The target is the exosome complex exonuclease RRP46 homolog from Arabidopsis thaliana.

Target sequence: MEIDREDGRTPNQLRPLACSRNILHRPHGSASWSQGDTKVLAAVYGPKAGTKKNENAEKACFEVIWKPKSGQIGKVEKEYEMILKRTIQSICVLTVNPNTTTSVIIQVVHDDGSLLPCAINAACAALVDAGIPMKHLAVAICCCLAENGYLVLDPNKLEEKKMTAFAYLVFPNTTLSVLPEGSSVAEGEPVEHGIITSITHGVMSVDDYFLCVENGRAATASLSAFFRKNFQQSSSKAG

Starting minibinder: SLDDMSDEELEKFAEQLLKILEENGWDVIIKNKKGFTPKEIVELLMRLLRMVDPDIEATIPFN

This is the structural model for those sequences.
């Protein structure tokens, strides 16, 4: 391999994944998600009825609260809240719990790159742990353009600073065996090869963008296998 | 026909394409648009729409 990543990874290699669920007592569900040194906690509270003025008679509402490691949230974190809210709304069955609000709390533990994908994966794990009805899972990854023109997956913080461009990509994951009871593909539209969310940063060509999409999608097999393995144990215990 | 559109027309068309993607459940955000020309953004969005529905281009009006 001619790409020399400082941590020894090949261009298509993800950092070690780790996920723990039901890590907090008070939320309805919780999870931590790690990709290398990047670690995020997610907690799900609700659904709760009759508490919000903006609640919708026909659908569940979601609220996302981003908590950085330190300091106050800024423009970027507010954008991350919006992105997470839209992503969660696209993967959940909204018609089952009308007139309710479900809160998803995201706590950054450590940011060593690919933070938003890590947060999305943590949120997805926490939603499953909370038993929220879902159409399908989501898996997220960062694909970026290295200085030498190659694409690399799951950059750490140093790599992010050196990249000319990157994309956060969120793909549907059809590993349905891990979904909470009450979830059904028939209740939502099937999304087998699409994109849920795509955010690009920096300068890249259209062809490079779609190479990111192709490489990112190919890598979702590893994330899907990890989800399946991790959640099968929980489903057995809950049964 | 994209070659005949002004940057302003391309930007408006891109807004229409983004709305269609969103209506089909795809949330596309392009940060630092200086990395793409308006024509490139339209090309990117049209290519994404073909992934949603291969026949969708036949139904999209050009303005």
């Amino acid at each position: 391999m001619e790409i020399d990543r400082e941590d020894g990874r090949t261009p298509n290699q993800l950092r070690p994944l780790a996920c723990s669920r039901n890590i907090l007592h008070r939320p309805h569900g919780s999870a931590s998600w790690s990709q290398g040194d990047t670690k995020v906690l997610a907690a799900v509270y609700g659904p709760k009825a009759g508490t919000k003025k903006n609640e919708n008679a026909e659908k569940a509402c979601f609220e996302v609260i981003w908590k950085p490691k330190s300091g106050q949230i800024g423009k970027v974190e507010k954008e991350y809240e919006m992105i997470l809210k839209r992503t969660i709304q696209s993967i959940c069955v909204l018609t089952v719990n009308p007139n309710t609000t479900t809160s998803v709390i995201i706590q950054v533990v450590h940011d060593d790159g690919s933070l938003l994908p890590c947060a999305i994966n943590a949120a997805c794990a926490a939603l499953v742990d909370a038993g929220i009805p879902m159409k399908h899972l989501a898996v997220a990854i960062c694909c970026c353009l290295a200085e030498n023109g190659y694409l690399v997956l799951d950059p750490n913080k140093l790599e992010e600073k050196k990249m000319t461009a990157f994309a956060y990509l969120v793909f549907p994951n059809t590993t349905l065996s891990v979904l909470p009871e009450g979830s059904s593909v028939a209740e939502g539209e099937p999304v087998e090869h699409g994109i849920i969310t795509s955010i690009t940063h920096g300068v890249m060509s259209v062809d490079d963008y779609f190479l990111c999409v192709e490489n990112g999608r190919a890598a979702t097999a590893s994330l899907s296998a990890f989800f399946r393995k991790n959640f099968q144990q929980s489903s057995s215990k809950a049964g | 026909s994209l070659d005949d559109m002004s940057d302003e027309e391309l930007e408006k068309f891109a807004e229409q394409l983004l709305k269609i993607l969103e209506e089909n459940g795809w949330d596309v955000i392009i940060k630092n648009k200086k990395g793409f020309t308006p024509k490139e953004i339209v090309e990117l969005l049209m290519r994404l729409l073909r992934m949603v529905d291969p026949d969708i281009e036949a139904t999209i009006p050009f303005n």

All structures and outcomes here are computed, with changes in binding judged by a predicted score rather than measured in the lab.

What does D27N, in the binder's strand, do to the starting design?

Result: The mutant is superior by the score and becomes the working design. Binder Asp27 forms a salt bridge with target Arg86. Asn27 trades this for hydrogen bonds to target Arg86, Ser90, Thr197 and the Ile196 backbone, while keeping the main-chain pairing with the target's strand. An amide both donates and accepts hydrogen bonds, and its lack of charge may make it easier to bury here.

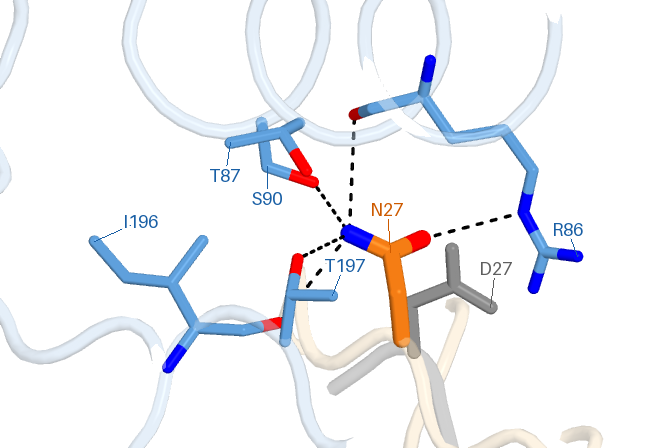
D27N, with the old side chain in gray, the new one in orange, and target Arg86, Ser90, Ile196 and Thr197 in blue. Here and below, any dashes link polar atoms that lie close in one sampled model; the text counts only contacts that most of the models share.

How does R47M, in the binder's second helix, fare?

Result: It is far inferior by the score and is dropped. Binder Arg47 makes a salt bridge with target Asp207 and lies against target Phe210. Methionine is long but uncharged, so losing the ion pair is a likely cause, though the mutant cannot be placed reliably on the target.

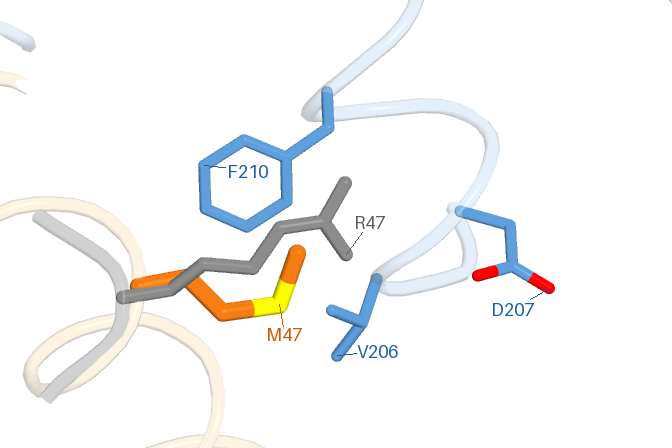
R47M beside target Val206, Asp207 and Phe210.

What follows from I29L in the binder's strand?

Result: The score is about unchanged, and Ile29 stays. Both isomers rest on target Ile83 and Ile199 and keep the backbone hydrogen bonds to target Ser198 and Thr200. This hydrophobic patch seems tolerant of where the side chain branches.

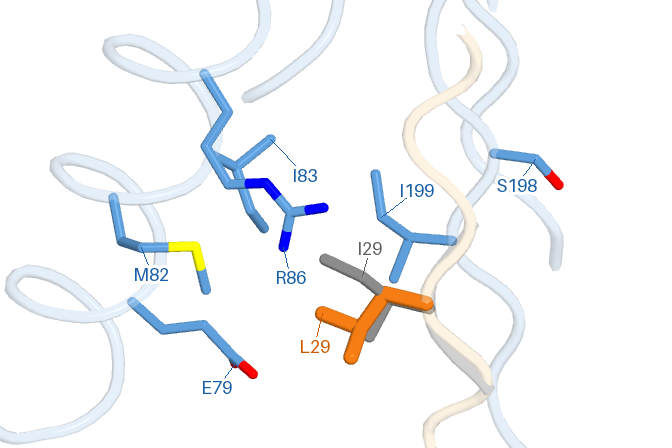
I29L near target Ile83, Ser198 and Ile199.

How do N32D and G35A, in the loop after the binder's strand, compare with the working design?

Result: The mutant is roughly level by the score, and neither substitution is kept. Binder Asn32 sits against target Gly202, which Asp32 only grazes, while Ala35 gains a firmer contact with target Val203 than glycine has. The changes may offset each other, or both may matter little.

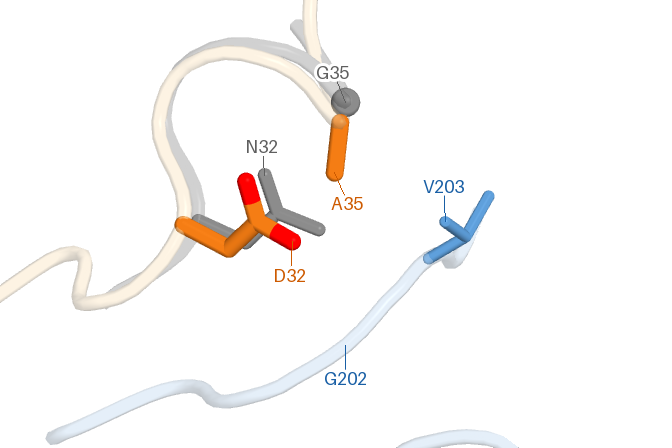
N32D and G35A with target Gly202 and Val203.

What is the effect of E40M in the second helix?

Result: By the score it is inferior, so Glu40 remains. The glutamate leans on target Val206, whereas methionine only skims target Met204, Ser205 and Val206. Binder Gly25 and Lys31 also lose contacts. The added hydrophobic side chain apparently finds nowhere to settle.

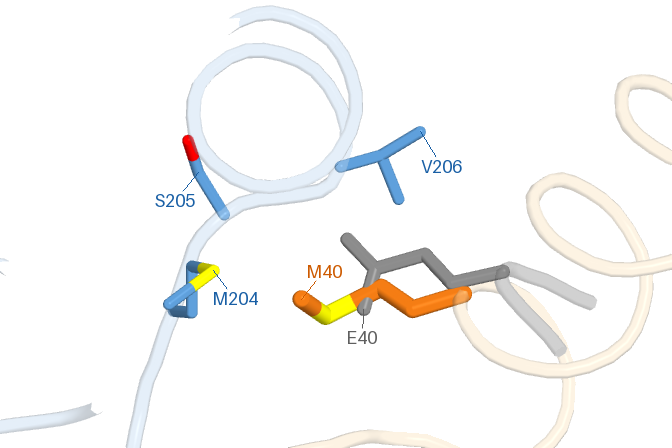
E40M next to target Met204, Ser205 and Val206.

What happens with N27T in the strand, K31Q in the following loop and E40I in the second helix?

Result: This mutant is inferior by the score and is set aside. Thr27 still touches target Arg86 but lacks the side-chain hydrogen bonds of asparagine. Gln31 meets target Ile199, giving up lysine's salt bridge to target Glu79 and backbone bond to target Thr200. Ile40 hardly reaches target Val206. The decline cannot be assigned to any one substitution.

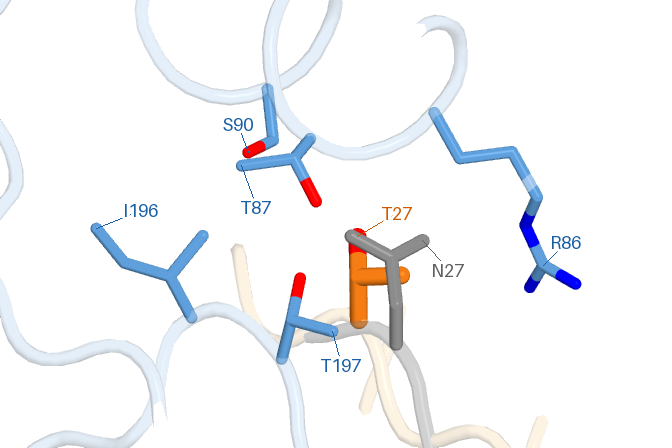
N27T among target Arg86, Ser90, Ile196 and Thr197.

Where does the strand substitution N27L stand?

Result: It about matches the working design by the score, and Asn27 is retained. Leucine loses the side-chain hydrogen bonds but keeps the strand pairing and nestles against target Ile83, Arg86 and Thr197. Nonpolar contact may compensate, which suggests that asparagine's advantage over aspartate owes something to simply removing the charge.

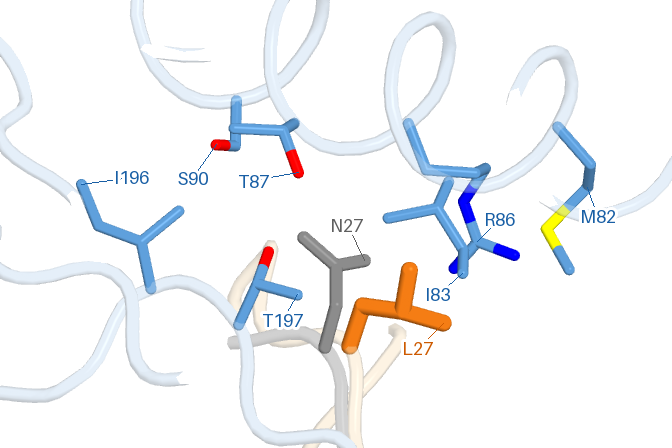
N27L with target Ile83, Arg86 and Thr197.

What does W26E do in the loop before the strand?

Result: The score hardly moves, and the substitution is not adopted. Binder Trp26 covers target Gly194 and Ile195, and Glu26 keeps only the Ile195 contact, while binder Asn24 gains a backbone hydrogen bond to target His193. The large ring appears dispensable.

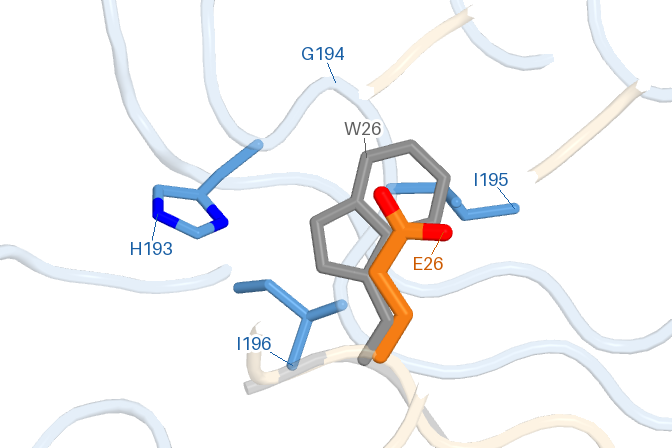
W26E beside target His193, Gly194 and Ile195.

How does a mutant with A14V and Q16A in the first helix and G35T in the loop after the strand perform?

Result: It is comparable by the score, so the working design stands. Binder positions 14 and 16 make no lasting target contact before or after. Unlike glycine, Thr35 fits against target Gly202, Val203 and Met204 and hydrogen bonds to the Gly202 backbone. Binder Lys31 and Phe36 lose some packing, perhaps cancelling that gain.

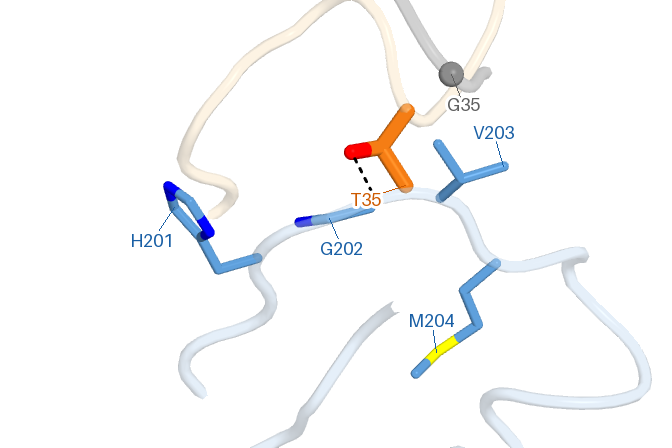
G35T along target Gly202, Val203 and Met204.

What comes of F36Y in that same loop?

Result: Slightly superior by the score, this mutant becomes the working design. Binder Phe36 lies on target Met204 and Val206. Tyr36 rests on target Val203 instead and hydrogen bonds to the Met204 backbone. The added hydroxyl probably helps by letting the ring engage the main chain of this target loop.

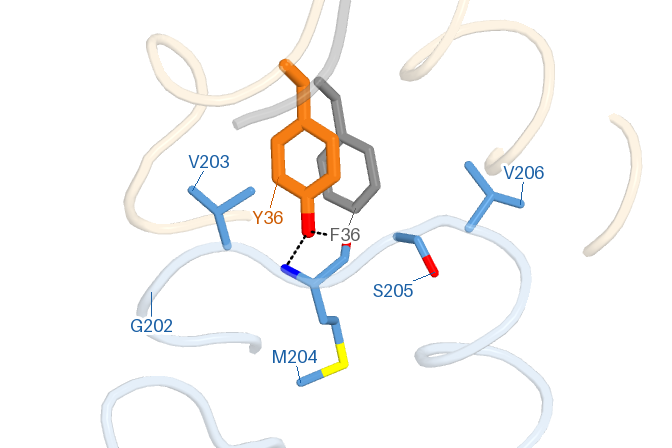
F36Y with target Val203, Met204 and Val206.

What if the loop substitution N32Y accompanies L44W and R47V in the second helix?

Result: The combination is inferior by the score and is discarded. Tyr32 loses asparagine's contacts with target Gly202 and Val203. Trp44 keeps leucine's contact with target Tyr209 and also reaches target Val206 and the Met204 backbone. Val47 touches Val206 but gives up target Asp207 and Phe210, and the binder shifts position. The missing salt bridge echoes R47M, although its share is not isolated here.

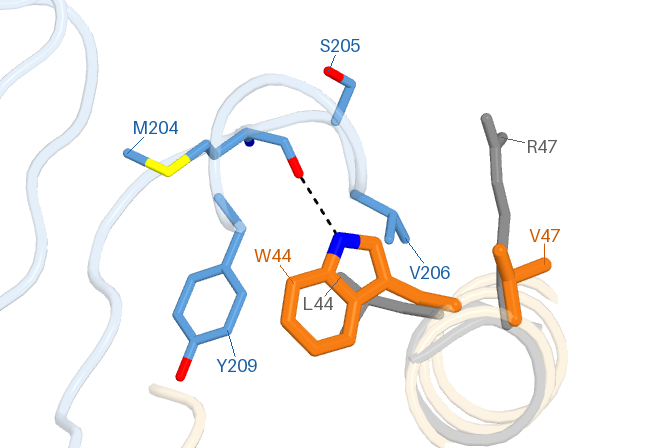
L44W and R47V near target Met204, Val206 and Tyr209, with the old binder laid onto the new pose.

How do W26H, before the strand, and V52L, in the second helix, fare together?

Result: The pair is far superior by the score, and both enter the working design. Binder Trp26 by now only brushes target Ile195, whereas His26 hydrogen bonds to its backbone. Leu52 keeps valine's contact with target Gly194 and extends to Ile195. A polar bond and a longer nonpolar side chain may secure this target loop together, but their contributions cannot be separated.

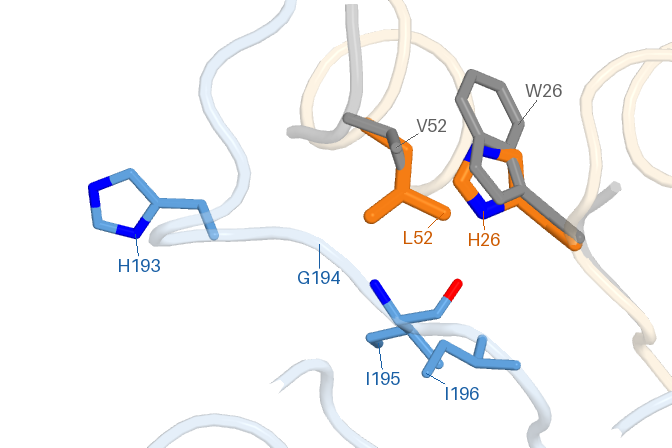
W26H and V52L around target His193, Gly194, Ile195 and Ile196.

What is the effect of the loop substitution Y36W?

Result: The mutant is about equal by the score, and Tyr36 stays. Tyrosine now hydrogen bonds to the backbones of target Gly202 and Met204. Tryptophan keeps the Gly202 bond and lies against target Val203 and Met204. Either aromatic hydrogen-bond donor seems to serve.

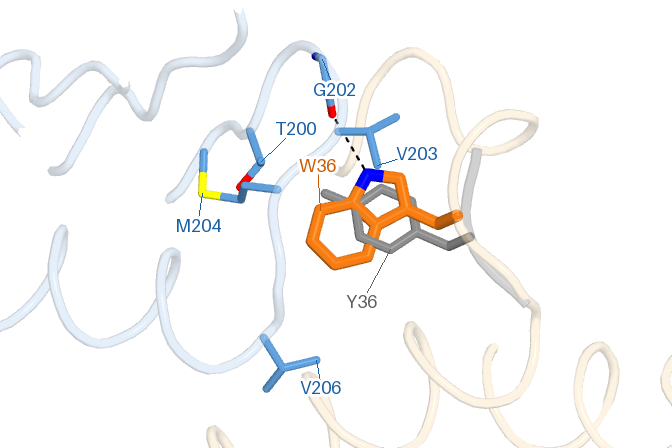
Y36W beside target Gly202, Val203 and Met204.

What happens when Y36F is paired with M51N in the second helix?

Result: The score rates this mutant inferior, and it is not kept. Phe36 touches target Met204 but cannot make tyrosine's hydrogen bonds. Binder Met51 spans target Ile195, Phe210 and Val213, while the shorter, polar Asn51 scarcely reaches Phe210. Since F36Y alone makes only a slight difference, the lost hydrophobic contact plausibly adds to the decline.

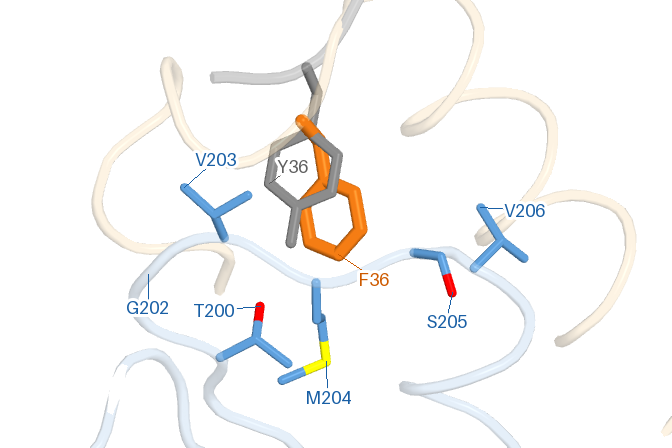
Y36F near target Gly202, Val203 and Met204.

How do the loop substitutions H26W and Y36E perform with M46I in the second helix?

Result: They are far inferior by the score, and none is carried forward. No dependable bound arrangement emerges, so the new contacts are unknown. Binder His26 and Tyr36 both hydrogen bond to the target's backbone, while Met46 has no regular contact. That makes the loop substitutions the likelier causes, though an effect of Ile46 on the fold is possible.

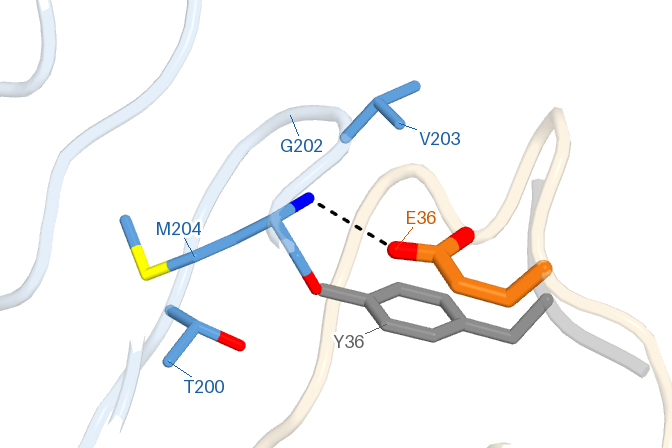
Y36E with target Thr200, Gly202, Val203 and Met204.

What do G25I, in the loop before the strand, and I29S, within the strand, bring?

Result: By the score the mutant is far inferior, leaving the working design unchanged. Ile25 presses on target Ser90, which glycine only grazes. Ser29 preserves the strand pairing and touches target Ile199, but loses target Ile83. A small polar residue probably leaves this hydrophobic patch poorly covered, although replacing a flexible glycine could also strain the binder's loop.

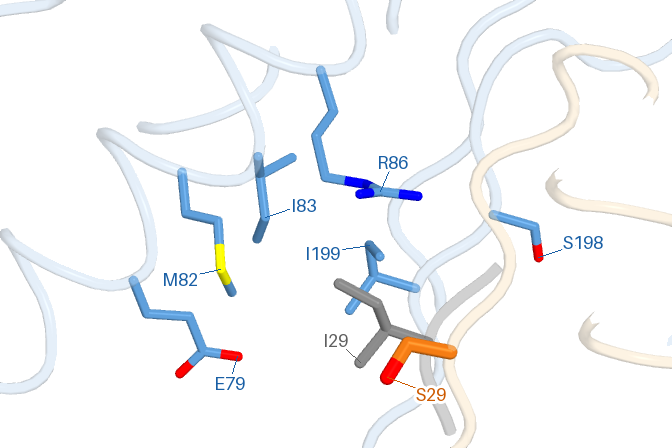
I29S facing target Ile83, Ser198 and Ile199.

Where does a mutant with L44Y and L52I, both in the second helix, stand?

Result: It is inferior by the score, so both leucines remain. Tyr44 keeps the contact with target Tyr209, adds target Val206 and hydrogen bonds to target Thr200. Ile52 largely loses leucine's hold on target Gly194 and Ile195, and binder Glu22 loses a salt bridge to target Arg86. Either substitution could be responsible, and new contacts at one position do not guarantee an overall gain.

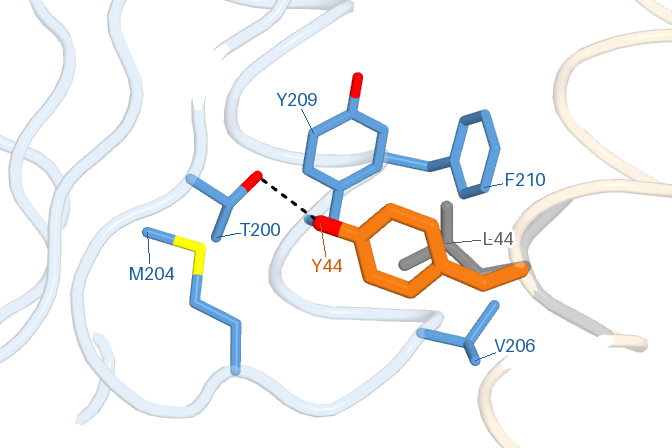
L44Y among target Thr200, Val206 and Tyr209.

What follows from K31P just after the strand, E40T in the second helix and F62I in the binder's tail?

Result: The mutant is slightly superior by the score, and all three substitutions are kept. Pro31 gives up lysine's salt bridge to target Glu79 and backbone bond to target Thr200, and sits against target Glu79, Ile199 and His201. Thr40, like the glutamate it replaces, only skims target Val206, and binder position 62 has no persistent contact either way. Proline may stiffen the loop, but the contacts do not clearly explain the gain.

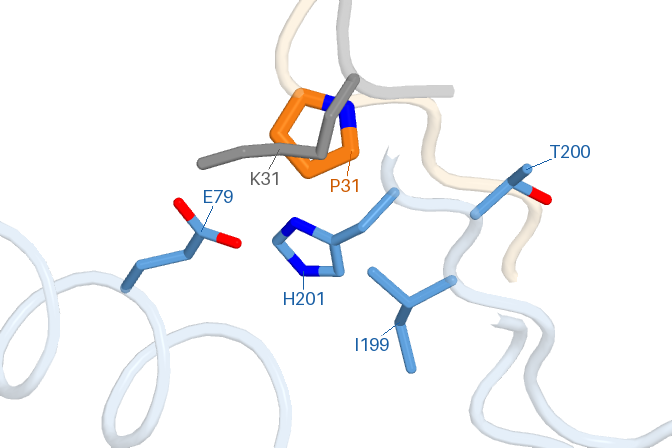
K31P beside target Glu79, Ile199, Thr200 and His201.

This mutant is the best design overall. It carries W26H, D27N, K31P, F36Y, E40T, V52L and F62I, is far superior to the start by the score, and has a confidently predicted interface.

Final sequence: SLDDMSDEELEKFAEQLLKILEENGHNVIIPNKKGYTPKTIVELLMRLLRMLDPDIEATIPIN

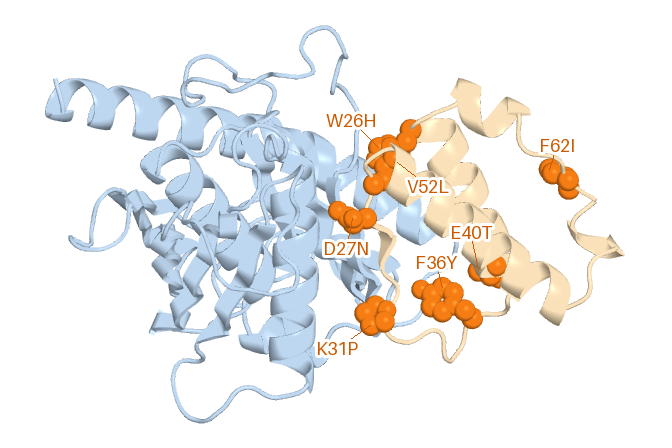
The whole final complex, with the target in pale blue, the binder in pale orange and the side chains that differ from the start as orange spheres.

The predictions favor a binder whose strand pairs with target Ile196, Ser198 and Thr200. On that strand, binder position 27 does best with uncharged asparagine or leucine beside target Arg86, and position 29 with isoleucine or leucine against target Ile199. Binder position 36 suits an aromatic donor, tyrosine or tryptophan, that can bond to the target backbone around Gly202. In the second helix, the favored arrangement has binder Arg47 paired with target Asp207, and binder Leu44, Leu48 and Met51 covering target Tyr209, Phe210 and Val213. Binder His26 and Leu52, favored as a pair, hold the target loop at Gly194 and Ile195. The salt bridge from binder position 31 appears optional.

The predictions argue against removing binder Arg47 or placing methionine at position 40. With less certainty, because these substitutions come in combinations, they also disfavor small polar residues at binder positions 29 and 51, glutamate at 36, large aromatics at 44, and isoleucine at 25 or 52.